# Designing a nanobody against a Sphingobacterium DUF3127 protein

This site on the DUF3127 domain-containing protein from Sphingobacterium mixes lysines, acidic residues and hydrophobic side chains across strands and loops. A binder has to cover the nonpolar surface while replacing the hydrogen bonds that polar groups lose when water is displaced. All structures and binding effects here are computed, not measured.

Target sequence: MATTSFKGIVEKTEISNYGEGEKAGKRQSIVVMVPGWTDSYGEKKGPDEKFQIDQFNDNIEKNPITTSDIGRKIDVEVYLKGREFDRNDGGKGYAVGLNIKSFKLGDRLYDAPEVEEDDLPF

Starting nanobody (VHH): QWQLVESGGGLVQAGGSLRLSCTASGFTVSGVPMGWYRQTAGNEREWVAFIIGGDSTRYADSVKGRFTISRDNAKNTVYLQMNSLKPEDTAVYYCAADDWRDLSGDFYWGQGTPVTVSS

Here is the predicted structure of the unmutated complex.
Amino acid sequence: MATTSFKGIVEKTEISNYGEGEKAGKRQSIVVMVPGWTDSYGEKKGPDEKFQIDQFNDNIEKNPITTSDIGRKIDVEVYLKGREFDRNDGGKGYAVGLNIKSFKLGDRLYDAPEVEEDDLPF
Amino acid sequence: QWQLVESGGGLVQAGGSLRLSCTASGFTVSGVPMGWYRQTAGNEREWVAFIIGGDSTRYADSVKGRFTISRDNAKNTVYLQMNSLKPEDTAVYYCAADDWRDLSGDFYWGQGTPVTVSS
């Protein structure tokens, strides 16, 4: 199974429900921000990038990460989940999802937002 | 060796403004998350504002709308523009820089610049 790792800062996390009945589940989406960089000539070469990574169902509790972790450094390993879809022009499109395999949280770069903004009561 | 030197602190009346400066040496401010913390006697340092990457800024709720962080890459300097100052903003203000790729690295700190806001 294809995997990769990268480092960044936890910017956002949100838990949502999906499906109904027996197919109902939970998805935790985490946005990791990767700061842009400057080359050896002093020229900015890349913008800040934001990546959504996901974990599902029991993995949310098995690998706890919450809104209190916003602002922490993170090193994450993800599964690269490929998806094929039909395009309107009759060709094929391809997308990739980033599903959490494991992560390690580091020290805080800045404090998490107050509980009453985008935070969930959990 | 990474070094940070703050300046611009002082005494100001409530409602007034100050601009703090943090000049870096040993690294380029454009590639490093940088920001400001503040500390009052008997308390831990409190985060105020951070600039991360090119255009990502973050502010503590207590300063949103009043404080603006910015940087001047040509001068290798980060600024904190503080407007509508309140007595509660009285503190020693510290510049901070972090090599975010080191998960367990401590901040690099300046020596601090005191700000007093009189009522």

Numbering is sequential along each chain and follows no antibody scheme. Each variant is made from, and compared with, the template, meaning the best design so far. The first template is the starting nanobody, which has no reliably predicted pose on the target.

## D98I

The edit replaces an acidic CDR3 residue, whose contacts are unknown, with a branched hydrocarbon. Predicted binding is reduced. The variant also lacks a dependable pose, so no contact explains the result, and D98 stays.

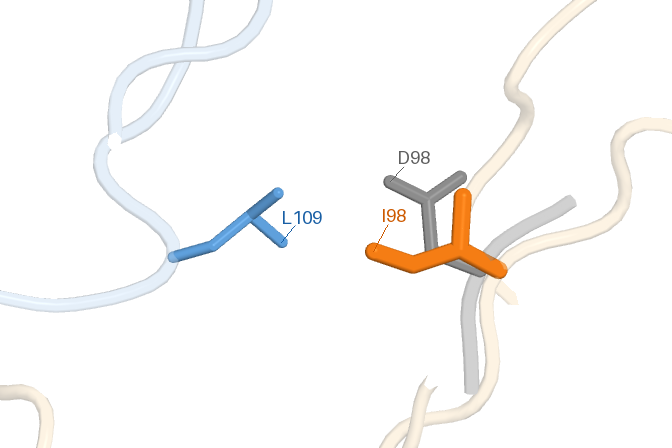
D98I near target L109, with the old binder laid onto the new pose, the old side chain in gray, the new one in orange and the target in blue. Each close-up shows one of several predicted models, with close polar atoms joined by dashes; the description keeps to bonds found in a majority of the models.

## W100F

CDR3 W100, also without established partners, trades its indole for a smaller phenyl ring. The calculation disfavors this variant. Phenylalanine offers less surface and no side-chain hydrogen-bond donor, but the placement is too uncertain to say whether either matters.

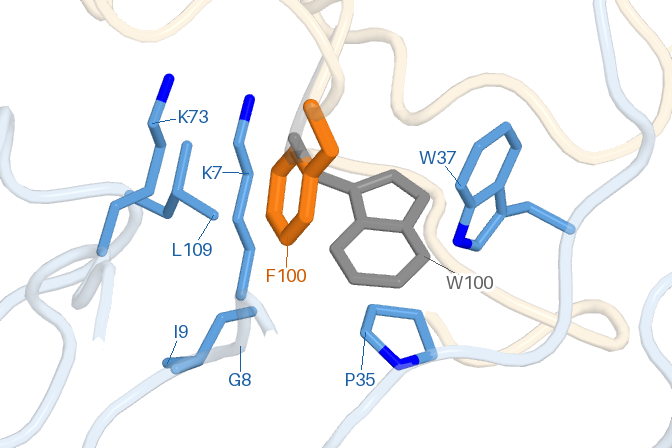
W100F among target K7, G8, I9, P35, W37, K73 and L109, with the old binder laid onto the new pose.

## R58V+W100I

Branched aliphatic residues replace a charged arginine in CDR2 and the tryptophan in CDR3, neither of which has defined contacts. The pair comes out behind in the prediction and is dropped. The pose remains unresolved, and the effects of the two edits cannot be separated.

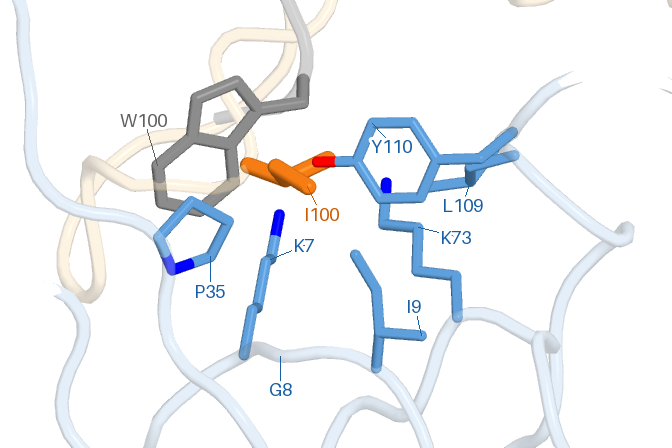
W100I with target K7, G8, I9, P35, K73, L109 and Y110.

## G54T

A flexible CDR2 glycine with no assignable partners gains a side chain bearing a methyl and a hydroxyl. Predicted binding is improved, and this variant becomes the template.

The nanobody now has a well-defined pose. Its T54 rests against target G36, W37 and K44 and hydrogen-bonds to target D48 through both backbone and side chain. Threonine probably suits this loop because it adds packing surface while giving the carboxylate a polar partner.

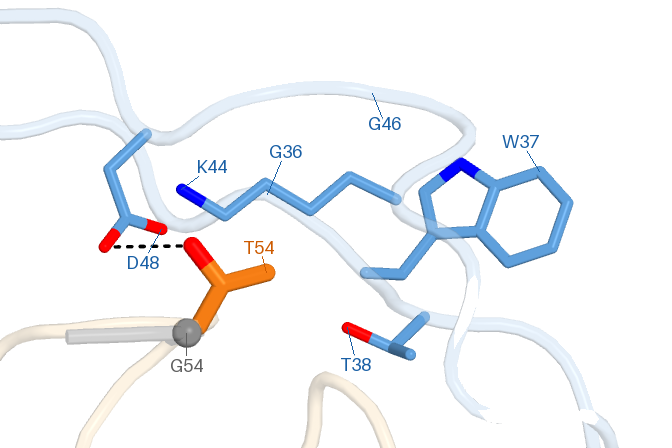
G54T beside target G36, W37, T38, K44, G46 and D48.

## S30R+L103R

Arginine enters both CDR1 and CDR3. In the template, S30 touches target T38 and hydrogen-bonds to its backbone, while L103 lies against target D75, K104 and G106 and makes a main-chain hydrogen bond with target D107.

The variant is a poorer predicted binder and is discarded. It can no longer be placed reliably. Long, charged side chains may fit badly at one or both positions, but neither edit can be blamed alone.

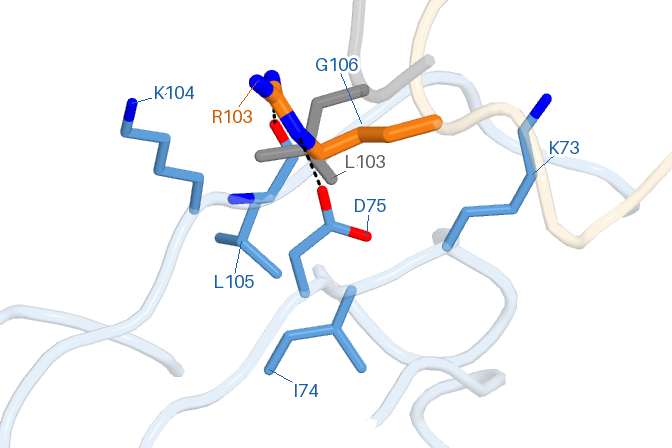
L103R with target K73, I74, D75, K104, L105 and G106.

## G105S

CDR3 G105, which only grazes target K73 and D107, becomes serine. Predicted binding is essentially unchanged, and the template keeps glycine.

The new hydroxyl hydrogen-bonds to target K73 and the backbone of target R108, and the serine also meets target D107 through packing and a backbone hydrogen bond. Elsewhere, binder D99 and L103 gain contacts with target K73, and binder D61 bonds to the backbone of target E114. The contacts do not explain why these additions bring no net benefit.

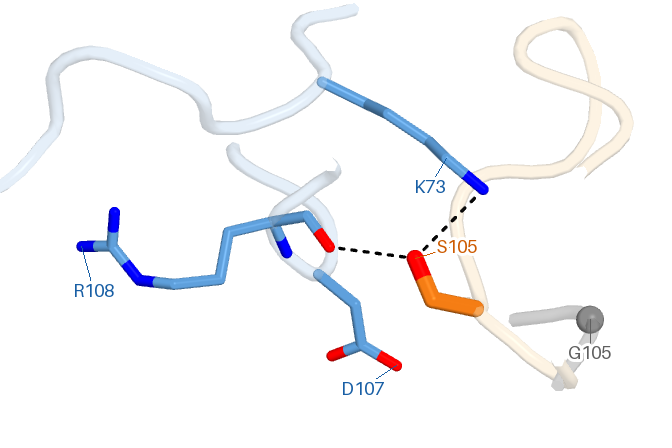
G105S near target K73, D107 and R108, with the old binder laid onto the new pose.

## L103I

This edit moves the side-chain branch closer to the backbone at the CDR3 position covering target D75, K104 and G106. The variant comes out ahead in the prediction and is carried forward.

I103 keeps those partners and adds target K73 and I74, although the main-chain bond to target D107 is lost. Binder D98 now also leans on target K73, and binder S104 hydrogen-bonds to target K104, while binder S30 and D55 each give up a contact. Isoleucine's shape seems to fit better across these strands, where even the lysines offer nonpolar surface along their stems.

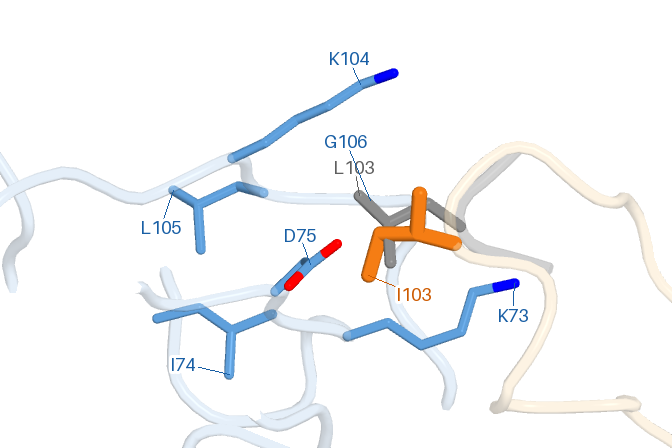
L103I against target K73, I74, D75, K104, L105 and G106.

## T54P

Proline replaces the CDR2 threonine, which in this template touches target G36 and D48 and hydrogen-bonds to the latter. Predicted binding is reduced, so T54 stays.

P54 lies against target G36, W37, T38 and K44, but has neither a backbone NH nor a hydroxyl to offer D48. Binder D55 and S56 pick up backbone bonds to that aspartate, while binder S104 loses its bond to target K104. The added contacts apparently do not make up for the lost hydrogen bonds.

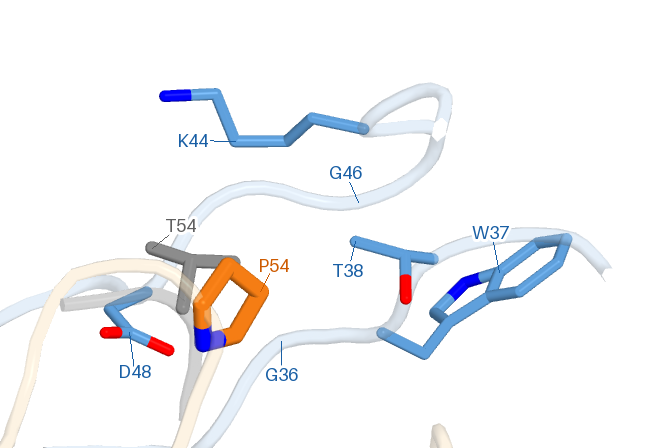
T54P beside target G36, W37, T38, K44, G46 and D48.

## D102N

CDR3 D102, whose backbone hydrogen-bonds to target K73, becomes a neutral amide of similar size. The prediction is about level, and the edit is not kept. The bond persists, as expected of a main-chain interaction, which suggests that the charge here matters little. Binder I103 loses touch with target I74, and binder S104 loses its bond to target K104.

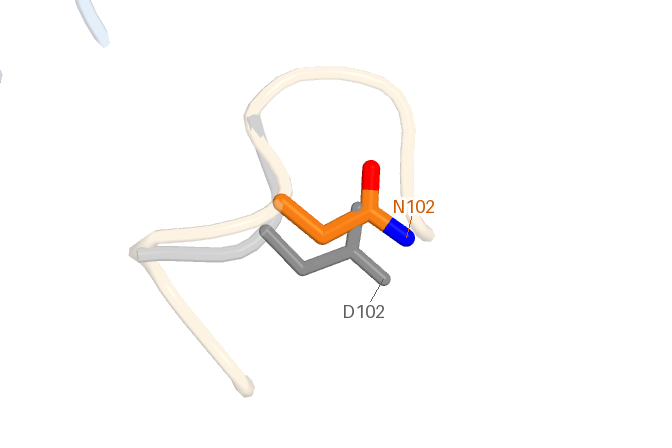
D102N, with no target residue close enough to be drawn.

## P33A+G105S

CDR1 P33, which sits against target L109, becomes alanine. CDR3 G105, whose backbone now hydrogen-bonds to target K73, becomes serine. Predicted binding is greatly improved, and both edits enter the template.

A33 still touches target L109, and S105 adds a side-chain hydrogen bond to target K73. In CDR2, the backbones of D55 and S56 bond to target D48 and F50 reaches target Y110, while I52 leaves target M33 and Y110. Removing proline may let the neighboring loops settle while serine secures the lysine. G105S alone made little difference earlier, but that template had L103, so neither edit can take sole credit.

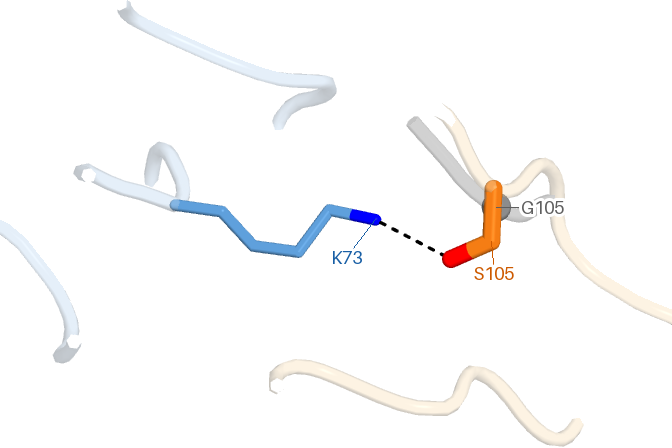
G105S next to target K73.

## D98E

CDR3 D98 forms a salt bridge with target K73 and touches target L109, and this edit lengthens it by a methylene. The calculation shows no real preference, so aspartate remains. E98 preserves both interactions and also reaches target D107, where repulsion between the carboxylates may cancel the value of the extra packing.

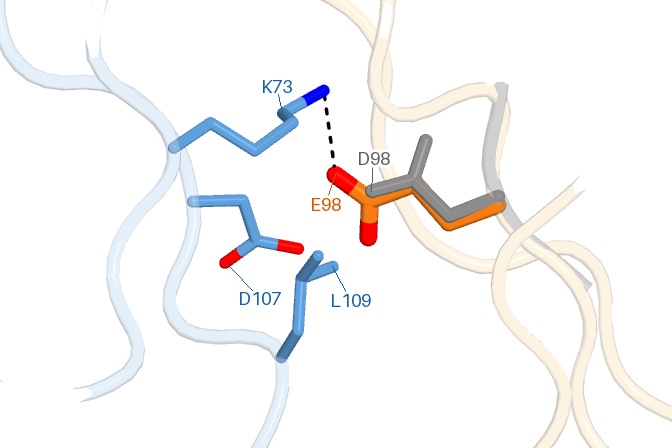
D98E with target K73, D107 and L109.

## F50M

A flexible thioether replaces the CDR2 ring that rests on target L109 and Y110. Predicted binding is about the same, and F50 is retained. M50 contacts only Y110, while binder D55 loses a salt bridge to target K44 and sits near the like-charged target D48. An aromatic ring appears dispensable when another hydrophobic group covers the tyrosine.

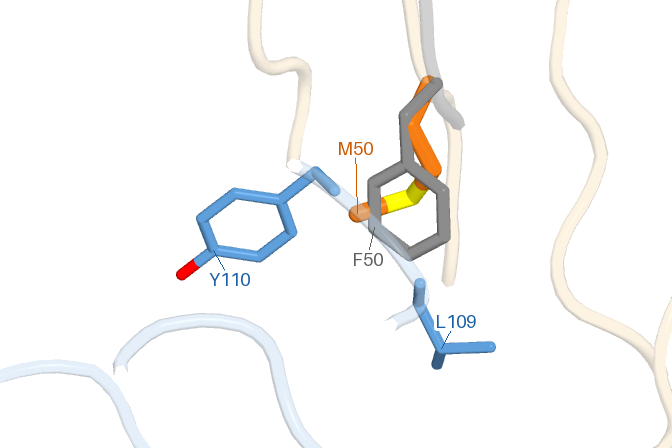
F50M beside target L109 and Y110.

## R101Y

CDR3 R101, which hydrogen-bonds to target K7 through its backbone, becomes tyrosine. This variant is a far poorer predicted binder and is set aside.

Y101 lies against target K7, but the hydrogen bond is gone. Distant contacts go too: binder S30 and A74 lose their bonds to target T38 and S40, respectively, and binder A33 leaves target L109. Binder D98 also approaches the like-charged target D107. Such scattered changes suggest that accommodating the ring shifts the whole nanobody.

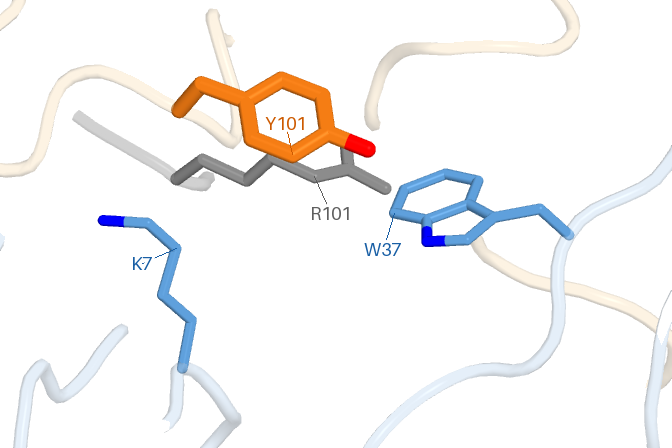
R101Y near target K7 and W37.

## I52V

CDR2 I52, in contact with target I9 and P35, is shortened by one carbon. The variant is favored by the calculation and becomes the template. V52 touches only P35, and no new contacts appear elsewhere, so the contacts do not account for the gain. One possibility is that the smaller side chain relieves crowding.

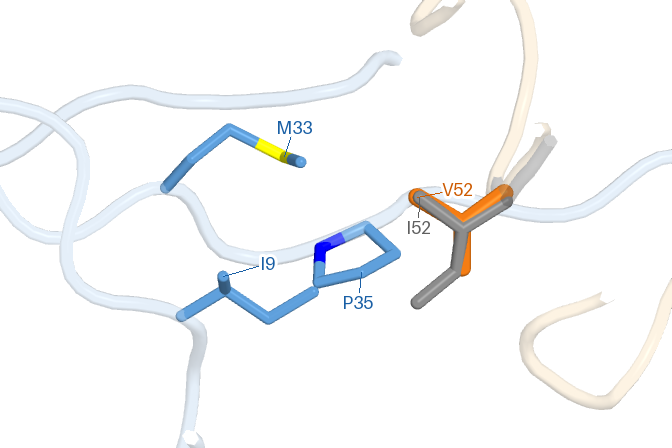
I52V with target I9, M33 and P35.

## F107L

Leucine replaces the CDR3 phenylalanine that leans on target L109. Predicted binding is effectively unchanged, and the template keeps F107. Binder L107 has no persistent target contact, which suggests that this bit of packing contributes little, perhaps because binder A33, F50 and D98 also cover target L109.

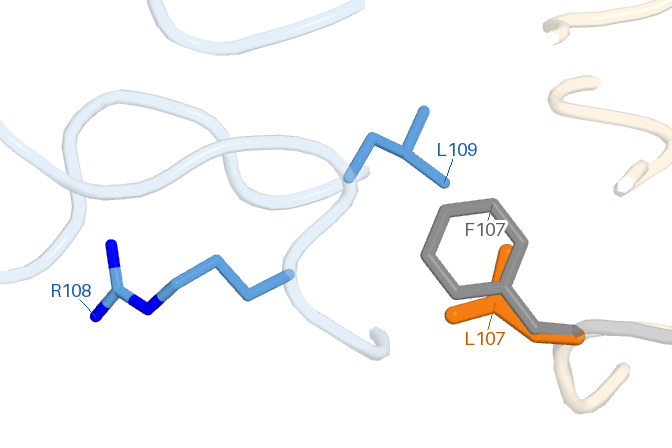
F107L near target R108 and L109.

## G53H

An imidazole side chain is added at CDR2 G53, which only brushes target P35, G36 and D48. The variant comes out behind in the prediction, and glycine stays.

H53 lies on target P35 and G36 and hydrogen-bonds to target T38 and the G36 backbone. However, binder T54, D55 and S56 all lose their backbone bonds to target D48. Glycine probably permits the loop shape that cradles this carboxylate, an arrangement that seems worth more than the histidine's contacts.

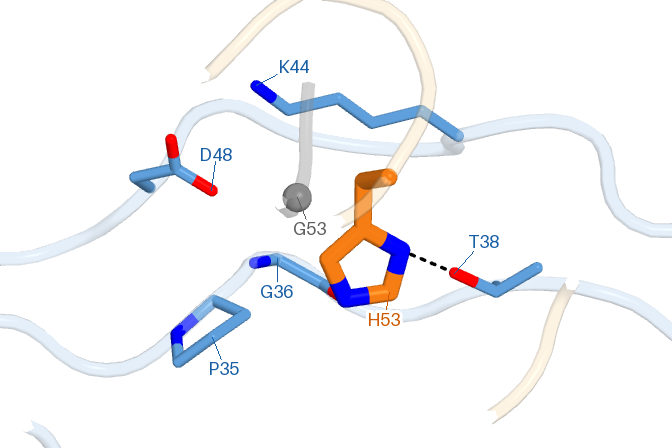
G53H among target P35, G36, T38, K44 and D48.

## S105T

This edit adds a methyl to the CDR3 serine, whose backbone and hydroxyl both hydrogen-bond to target K73. The variant roughly ties with the template in the prediction and is not adopted. T105 makes the same bonds, so the methyl appears to be tolerated without adding anything.

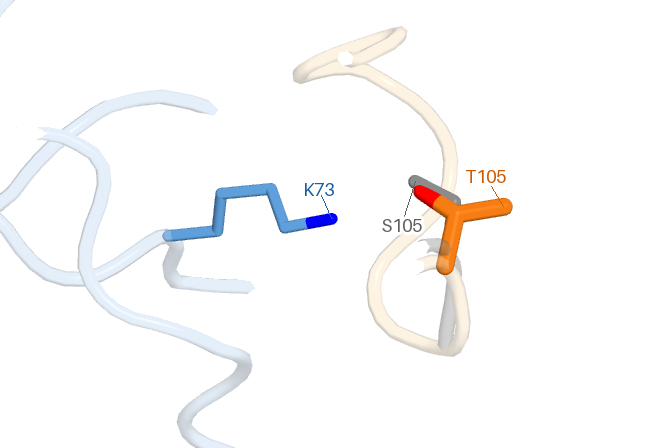
S105T next to target K73.

## The final design: P33A+I52V+G54T+L103I+G105S

The best design overall is the template established by I52V. It is a far better predicted binder than the starting nanobody, and its interface is modelled with confidence.

Final sequence: QWQLVESGGGLVQAGGSLRLSCTASGFTVSGVAMGWYRQTAGNEREWVAFIVGTDSTRYADSVKGRFTISRDNAKNTVYLQMNSLKPEDTAVYYCAADDWRDISSDFYWGQGTPVTVSS

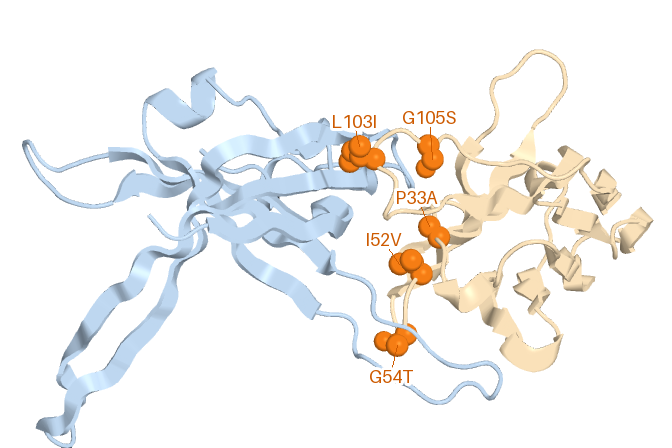
The final complex, with the target in pale blue, the binder in pale orange and the side chains that differ from the start as orange spheres.

## What this target wants from a binder

The predictions favor a compact CDR2 that presents hydrogen-bond donors to target D48. These come from the backbones of binder T54, D55 and S56 and the hydroxyls of T54 and S56, with glycine at 53 and valine at 52 alongside.

In CDR3, they favor surrounding target K73 with an acid at 98, tryptophan at 100, isoleucine at 103 and a small hydroxyl residue at 105, whose benefit appears together with alanine at CDR1 position 33. Binder A33 and a hydrophobic residue at 50 cover the target's L109 and Y110 patch, while binder S30, N73 and A74 hold the target loop from T38 to S40.

Conservative edits at binder positions 50, 98, 102, 105 and 107 are predicted to be tolerated. The calculations argue against histidine at 53, proline at 54, isoleucine at 98, phenylalanine at 100, paired arginines at 30 and 103, and especially tyrosine at 101. In the modelled complexes, extra packing tends not to pay when it costs the binder's backbone hydrogen bonds to target D48 or K7.